# Side-chain recognition between a minibinder and a DUF4376 protein

The target was a DUF4376 domain-containing protein from Gammaproteobacteria.

Target sequence: MTATFSDIESAVEFVSSGDGMSEAYVDIQTGAIFYVDDVVEEEVPEDLYENSRYISLPGKYDLGLDKNTAIQFVAENLPAQLELAYEIFSKKGAYRRFKDFLNASDKLEAWYSYEERALRDAIIEWCQENNVPFSEAV

Starting binder sequence: MSLRERLRELAERAEGGNPSVLREFPPDNFSEALRIIRYGDFSRNQKRILILALIIYARREAAAAQ

The predicted pose of the binder on its target:
């Protein structure tokens, strides 16, 4: 009857990876999630865009997860290197260099845990604000 | 073969333009697979395809729980 958190989390990741062309909609009456993308062959309801039961799921950018999340992590865990983090994010390809920097500082796993928690909290908050119910994954 | 190696191989096959590989993806651990996809060295397109494979897997798990 409701989507699992894992379903919603996977959909958020999908929307985030599609460079603006990937969409996902949750049906709050059944918990089903419908995907819109060039590689998706499944049909969607004819009233997908007109019926309020279908709610468009956000990507990470829509949830506010951006470079500021990374900067805050460095401020809390590696404050002496905060200026380096700002420099990393001043250029394209920043996240690859950020991961290399964190790996060299033995903080890569701590960053992954931090980002996972930030994403989880943002999804939960978003679902509450948008009246999207979910259950724990089984 | 490790889950990371399996995901890498699947992503490379899928990038060759064969979407049917999405139906061959049976991860033993959904949460671990998602984490590897999220943080692995995959292109955005590879991540998109691998996430679709996880979705197909999750649908089979839901159906099996009936």
């Amino acid at each position: 009857m409701t989507a699992t958190f894992s379903d919603i989390e996977s959909a958020v990741e999908f929307v985030s990876s599609g460079d603006g062309m990937s969409e996902a909609y949750v049906d709050i009456q059944t918990g089903a999630i419908f995907y819109v993308d060039d590689v998706v062959e499944e049909e969607v309801p004819e009233d997908l865009y007109e019926n309020s039961r279908y709610i468009s799921l956000p990507g990470k950018y829509d949830l506010g997860l951006d470079k500021n999340t990374a900067i805050q992590f460095v401020a809390e865990n590696l404050p002496a290197q905060l200026e380096l983090a700002y420099e990393i994010f001043s250029k394209k390809g920043a996240y690859r260099r950020f991961k290399d920097f964190l790996n060299a500082s033995d903080k890569l796993e701590a960053w992954y845990s931090y980002e996972e928690r930030a994403l989880r909290d943002a999804i939960i908050e978003w679902c509450q604000e948008n009246n999207v119910p979910f259950s724990e994954a089984v | 073969m490790s889950l990371r190696e399996r995901l890498r191989e699947l992503a490379e096959r899928a990038e060759g333009g064969n979407p049917s590989v999405l139906r061959e993806f049976p991860p033993d651990n959904f949460s671990e697979a998602l984490r590897i996809i999220r943080y692995g060295d995959f292109s955005r397109n590879q991540k998109r395809i691998l996430i679709l494979a996880l979705i197909i897997y999750a649908r089979r798990e839901a159906a099996a729980a009936q």

All structures and binding outcomes described here came from computational prediction, and none was measured.

## Helix 3 and the adjoining loop

The first design carried G40Y, at a binder loop glycine that only grazed target K99. With G40Y in place, the binder was predicted to underperform the starting sequence, which served as the reference until a better design replaced it. No reliable bound arrangement emerged, so contacts cannot explain the result, though the loop may need glycine's flexibility.

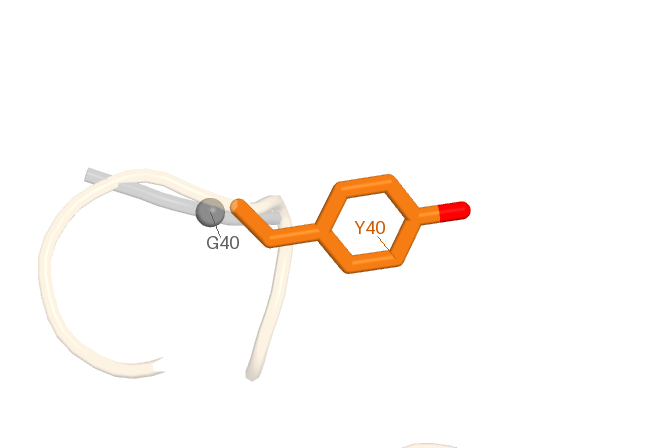
G40Y, with no target residue near enough to draw; close-ups show the old side chain in gray, the new one in orange and any target residues in blue. These views use one predicted model apiece and draw its polar contacts as dashes; the text counts only contacts that most of the models share.

R38P replaced a helix 3 arginine that formed salt bridges with target E9, E13 and E116, rested against E13 and lay near the like charge of target K60. In this variant, the modelled interaction was greatly weakened. The binder could not be placed with confidence. Proline removes the charge that suited these glutamates and probably also distorts the helix.

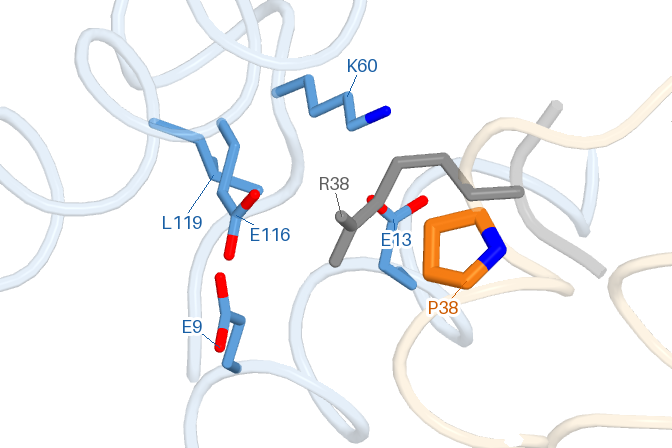
R38P with target E9, E13, K60, E116 and L119.

## The nonpolar face of helix 4

I56Y changed a binder isoleucine that had no consistent contact with the target. Its predicted effect was to strengthen binding, and the design became the reference. The tyrosine lay against target E42, suggesting that the longer side chain reached a loop that isoleucine could not.

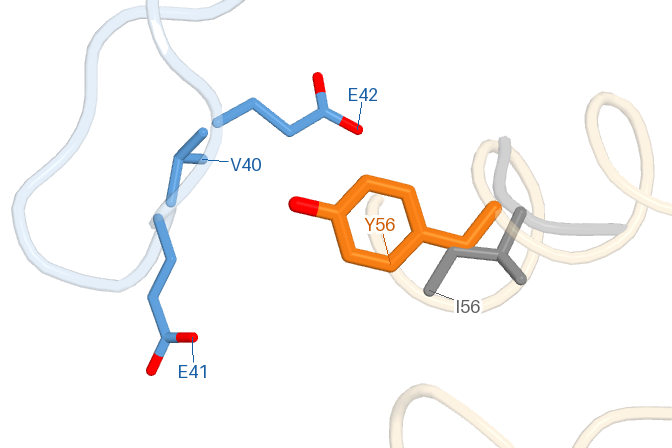
I56Y with target V40, E41 and E42.

I55M altered the neighbouring isoleucine, which touched target S10 and Y35. Weaker binding was computed for this design. It gave no dependable complex to inspect, but a flexible methionine may fit this site less well than a compact, branched side chain.

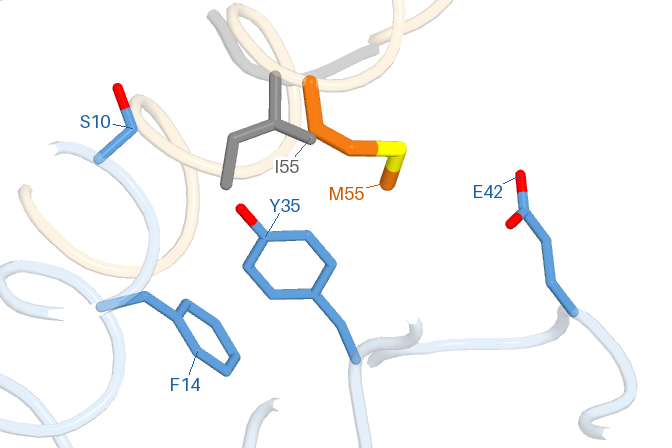
I55M with target S10, F14, Y35 and E42.

L52F enlarged a binder leucine nestled against target F14 and V40. Binding was expected to decrease relative to the reference. The bound position was uncertain, so crowding by the rigid ring is only a possible explanation.

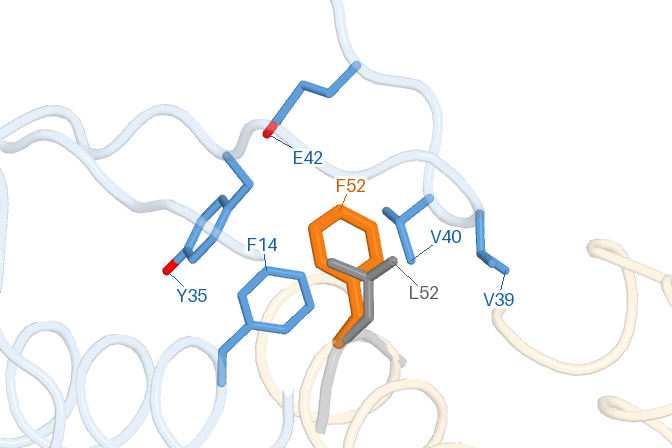
L52F with target F14, Y35, V39, V40 and E42.

## Helix 3 and the edge of helix 2

Y39F removed the hydroxyl from a binder tyrosine that lay against target Y112 and E116 and hydrogen-bonded to the Y112 backbone. Against the target, this variant was predicted to perform better than the reference, and the edit was kept alongside I56Y. Phenylalanine retained the packing and made a backbone hydrogen bond with target K99, while binder L34 gained contact with target S10. The ring may have been the useful part, with the hydroxyl failing to repay the cost of leaving water.

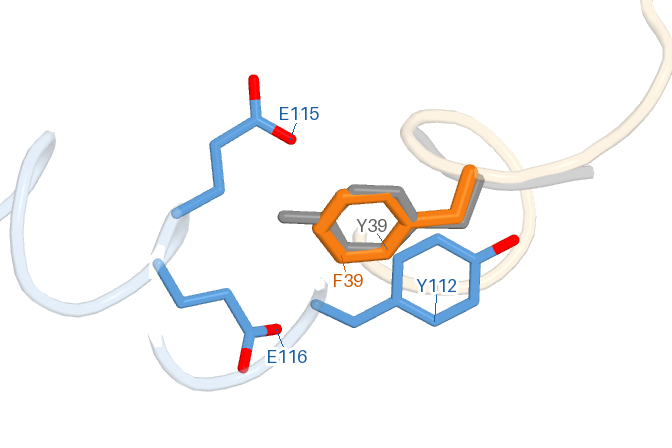
Y39F with target Y112, E115 and E116.

P19T replaced a proline in binder helix 2 that brushed target V39. With P19T in place, the binder outperformed the reference in the prediction, and this edit too was carried forward. Threonine made no lasting target contact, and a salt bridge between binder D41 and target R96 disappeared. The contacts do not explain the gain, which might reflect a change within the binder's own helix.

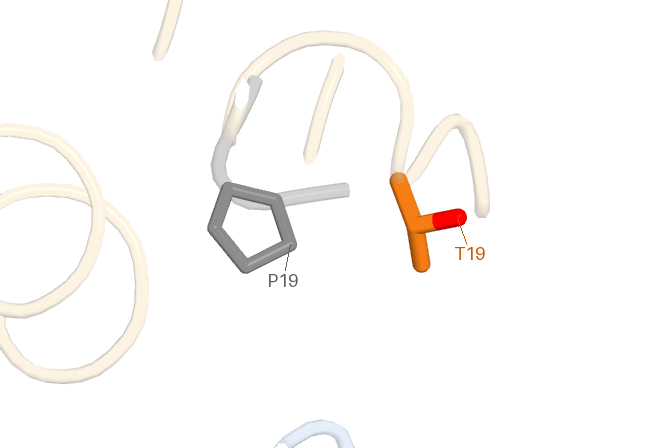
P19T, with the old binder laid onto the new pose and no target residue near enough to draw.

F39Y restored the hydroxyl to the binder phenylalanine, which touched target Y112 and E116 and had a backbone hydrogen bond with target K99. In this variant, the computed interaction was weakened. Tyrosine kept the packing and hydrogen-bonded to target E115 and the Y112 backbone, but lacked the K99 bond; binder R48 also gained contact with target V39. The added polar bonds apparently did not compensate for partly burying a hydroxyl, in agreement with the opposite edit.

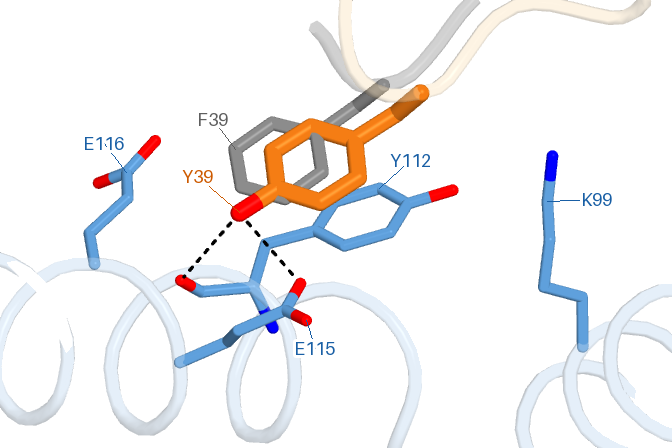
F39Y with target K99, Y112, E115 and E116.

F39V put a small branched side chain in place of the same ring beside target Y112 and E116. Its predicted effect was to weaken binding. Valine touched only Y112, and target E116 also lost its packing with binder R35 and its salt bridge with binder R38. The ring probably both covered more surface and helped seat the nearby arginines.

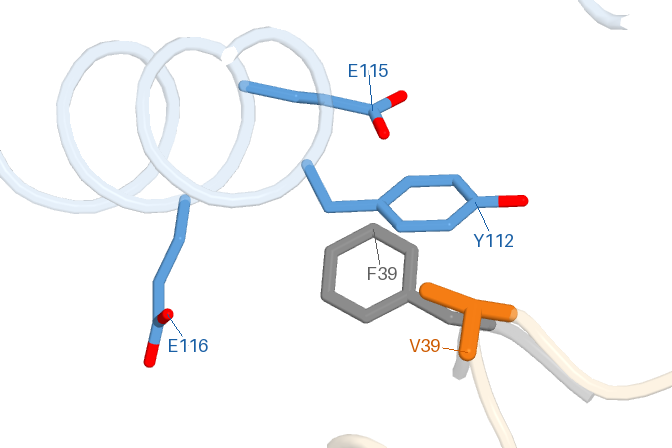
F39V with target Y112, E115 and E116.

R38Q exchanged the binder arginine paired with target E9, E13 and E116 for a neutral polar residue. Much weaker binding was computed. Glutamine still touched E13 and hydrogen-bonded to it, but the salt bridges were gone. Among other shifts, binder R35 stopped packing against target E116, and binder K47 approached the like charge of target K99. Because glutamine suits helices, its poor showing alongside proline pointed to the lost positive charge as a shared cause.

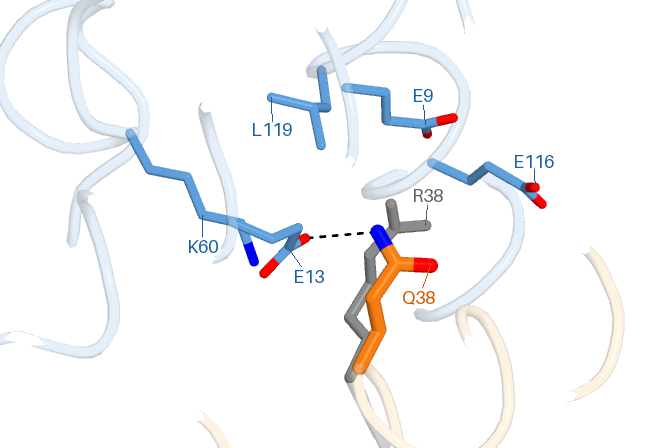
R38Q with target E9, E13, K60, E116 and L119.

## Helix 4 and the target loops

I49L swapped a binder isoleucine resting on target V39 for its isomer. Binding was expected to increase greatly, and this design became the reference. Leucine touched the same valine, and the contact changes lay elsewhere. Binder F39 gained target E115, binder R48 gained target V39, and binder I55 traded target S10 for F14, while binder R59 lost its packing with target Y35. Moving the side-chain branch may have let helix 4 settle more snugly on the nonpolar patch.

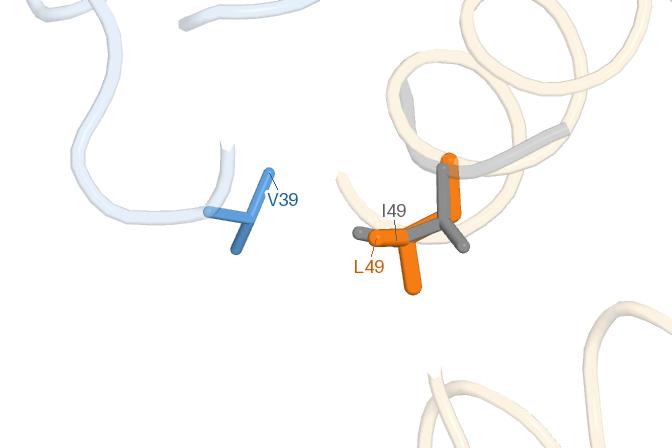
I49L with target V39.

I55M was tried again in this background, where the binder isoleucine touched target F14 and Y35. The variant was predicted to perform worse than the reference. Methionine kept only Y35. Binder T19, R23 and L34 picked up contacts, but the recently gained packing of binder F39 and R48 vanished, as did the salt bridge from binder R38 to target E116. Setbacks in both backgrounds suggested that isoleucine's shape mattered beyond its hydrophobicity.

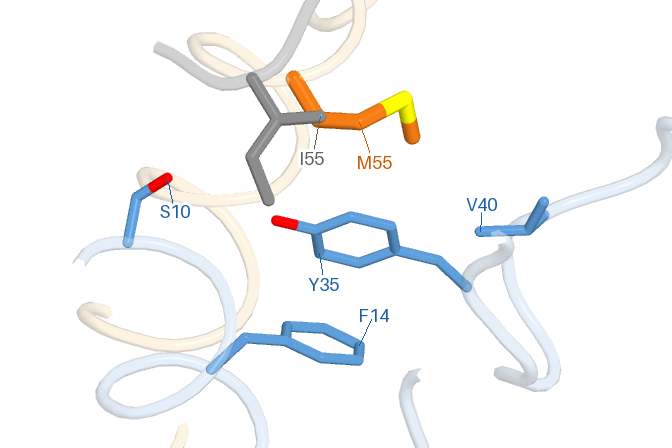
I55M with target S10, F14, Y35 and V40.

R48V shortened a binder arginine that lay along target F14, S17 and V39 and formed a salt bridge with target D37. With R48V in place, the binder was predicted to fall far below the reference. Valine kept F14 and S17 but reached neither V39 nor D37, and binder R44 shifted from target D19 to G18. Arginine probably served a double purpose, packing with its long stem and pairing with its charged tip.

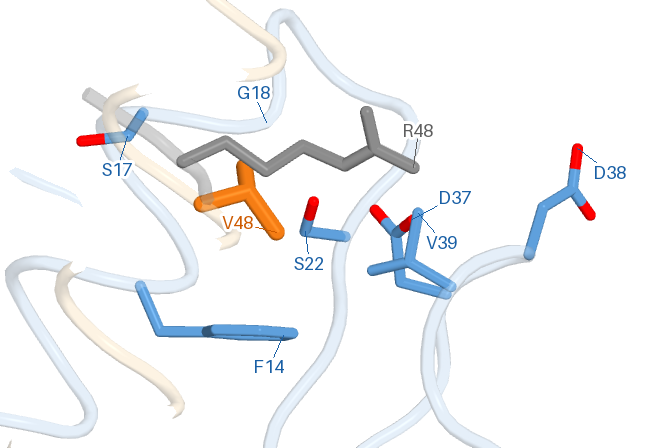
R48V with nearby target residues, including F14, S17, D37 and V39.

R44N changed a binder arginine that leaned on target D19. In this variant, the modelled interaction was preserved, and the reference stayed as it was. Asparagine hydrogen-bonded to D19, so one modest contact seems to have stood in for another without any need for a positive charge.

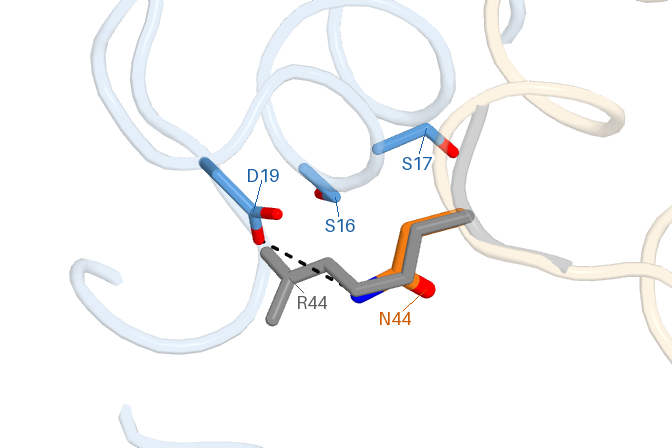
R44N with target S16, S17 and D19.

## Along helices 3 and 4

F39D put an acid in place of the binder ring, which now lay against target Y112, E115 and E116. Its predicted effect was to weaken binding. Aspartate touched Y112 and made a backbone hydrogen bond with it, but sat near the like charge of E115. Binder R35 lost its salt bridge with target E109 and its packing with E116. Repulsion may have contributed, although neutral valine had suggested that losing the ring was costly in itself.

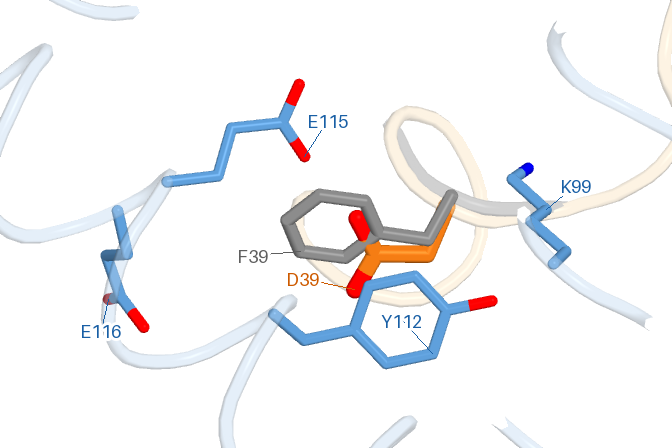
F39D with target K99, Y112, E115 and E116.

R59K altered a helix 4 arginine that hydrogen-bonded to the backbone of target I33 and formed a salt bridge with target E42. Essentially unaltered binding was computed, and the edit was not kept. Lysine only skimmed target I33 and Y35, while binder I55 regained target S10. The arginine's polar contacts apparently added little, perhaps because water competed for them.

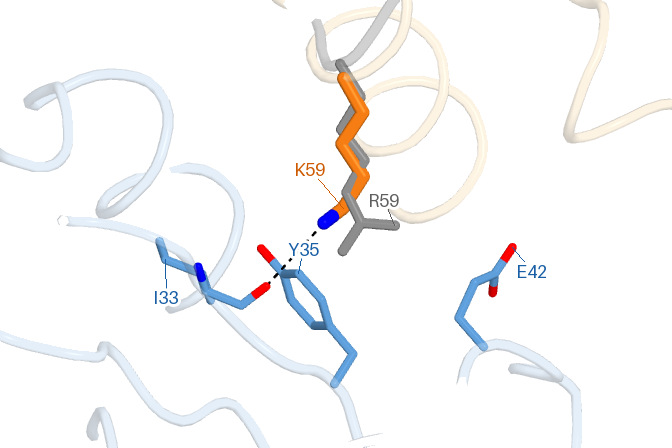
R59K with target I33, Y35 and E42.

F39G removed altogether the binder side chain that covered target Y112, E115 and E116. Binding was expected to decrease relative to the reference. Glycine made only a backbone hydrogen bond with Y112, and binder R35 again lost its salt bridge with target E109 and its packing with E116. As no charge was introduced, missing ring contacts were a likely cause, possibly compounded by a looser helix.

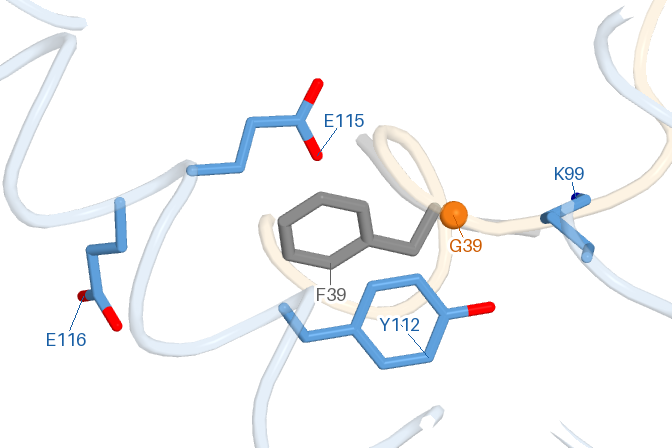
F39G with target K99, Y112, E115 and E116.

L34Q placed a polar side chain where a helix 3 leucine touched target E9. The variant was predicted to perform on par with the reference, which was retained. Glutamine made only glancing contact with target E9 and S10. Binder T19, R38 and I55 gained packing, while binder R48 lost target V39. The leucine's contribution was probably small or easily offset.

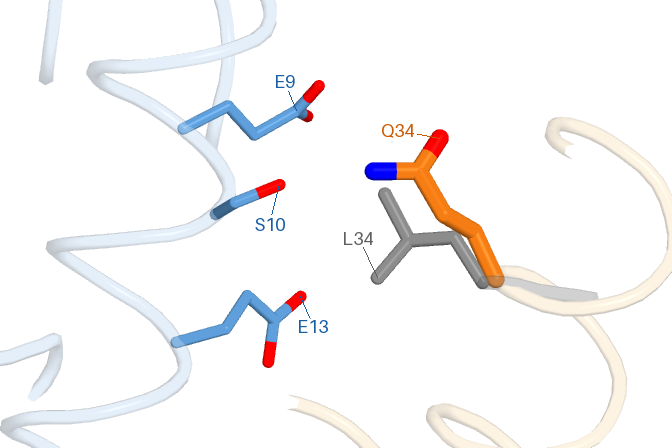
L34Q with target E9, S10 and E13.

F39M substituted a flexible nonpolar chain for the binder ring against target Y112, E115 and E116. With F39M in place, the binder was predicted to underperform the reference. Methionine engaged only Y112, through packing and a backbone hydrogen bond. Binder R35 lost its packing with target E116, and binder K47 neared target K99. Hydrophobic bulk alone thus seemed unable to replace a flat ring.

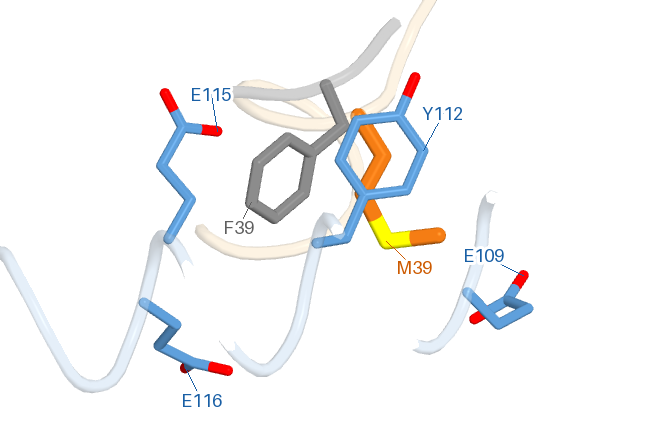
F39M with target E109, Y112, E115 and E116.

## The interface as a whole

The best design combined P19T/Y39F/I49L/I56Y. It was predicted to bind far better than the starting sequence, and its interface was modelled with confidence.

Best binder sequence: MSLRERLRELAERAEGGNTSVLREFPPDNFSEALRIIRFGDFSRNQKRLLILALIYYARREAAAAQ

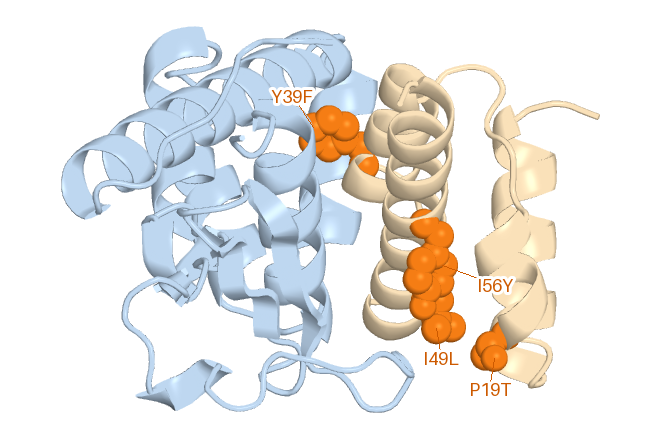
The whole final complex, with the target in pale blue, the binder in pale orange and the side chains that differ from the start as orange spheres.

On binder helix 3, the predictions favored a long, positively charged side chain at position 38, where arginine met target E9, E13 and E116. Binder R35 extended this pairing to target E109, although it was never edited. Binder position 39 did best with a plain aromatic ring against target Y112, E115 and E116, with phenylalanine surpassing tyrosine, valine, aspartate, glycine and methionine.

On helix 4, they favored arginine at 48, which reached target D37, and closely fitting aliphatic residues against target F14, Y35, V39 and V40: leucine at 49 and 52 and isoleucine at 55, beside the unedited binder I51. Tyrosine at binder position 56 and threonine at 19 were also preferred, though neither held a steady target contact in the final complex. Binder positions 34, 44 and 59 each tolerated the one alternative tried.

The edits most to be avoided, according to the predictions, were those removing binder R38 or R48. Smaller but clear predicted losses came from replacing binder F39, putting an aromatic ring at 40 or 52, or placing methionine at 55.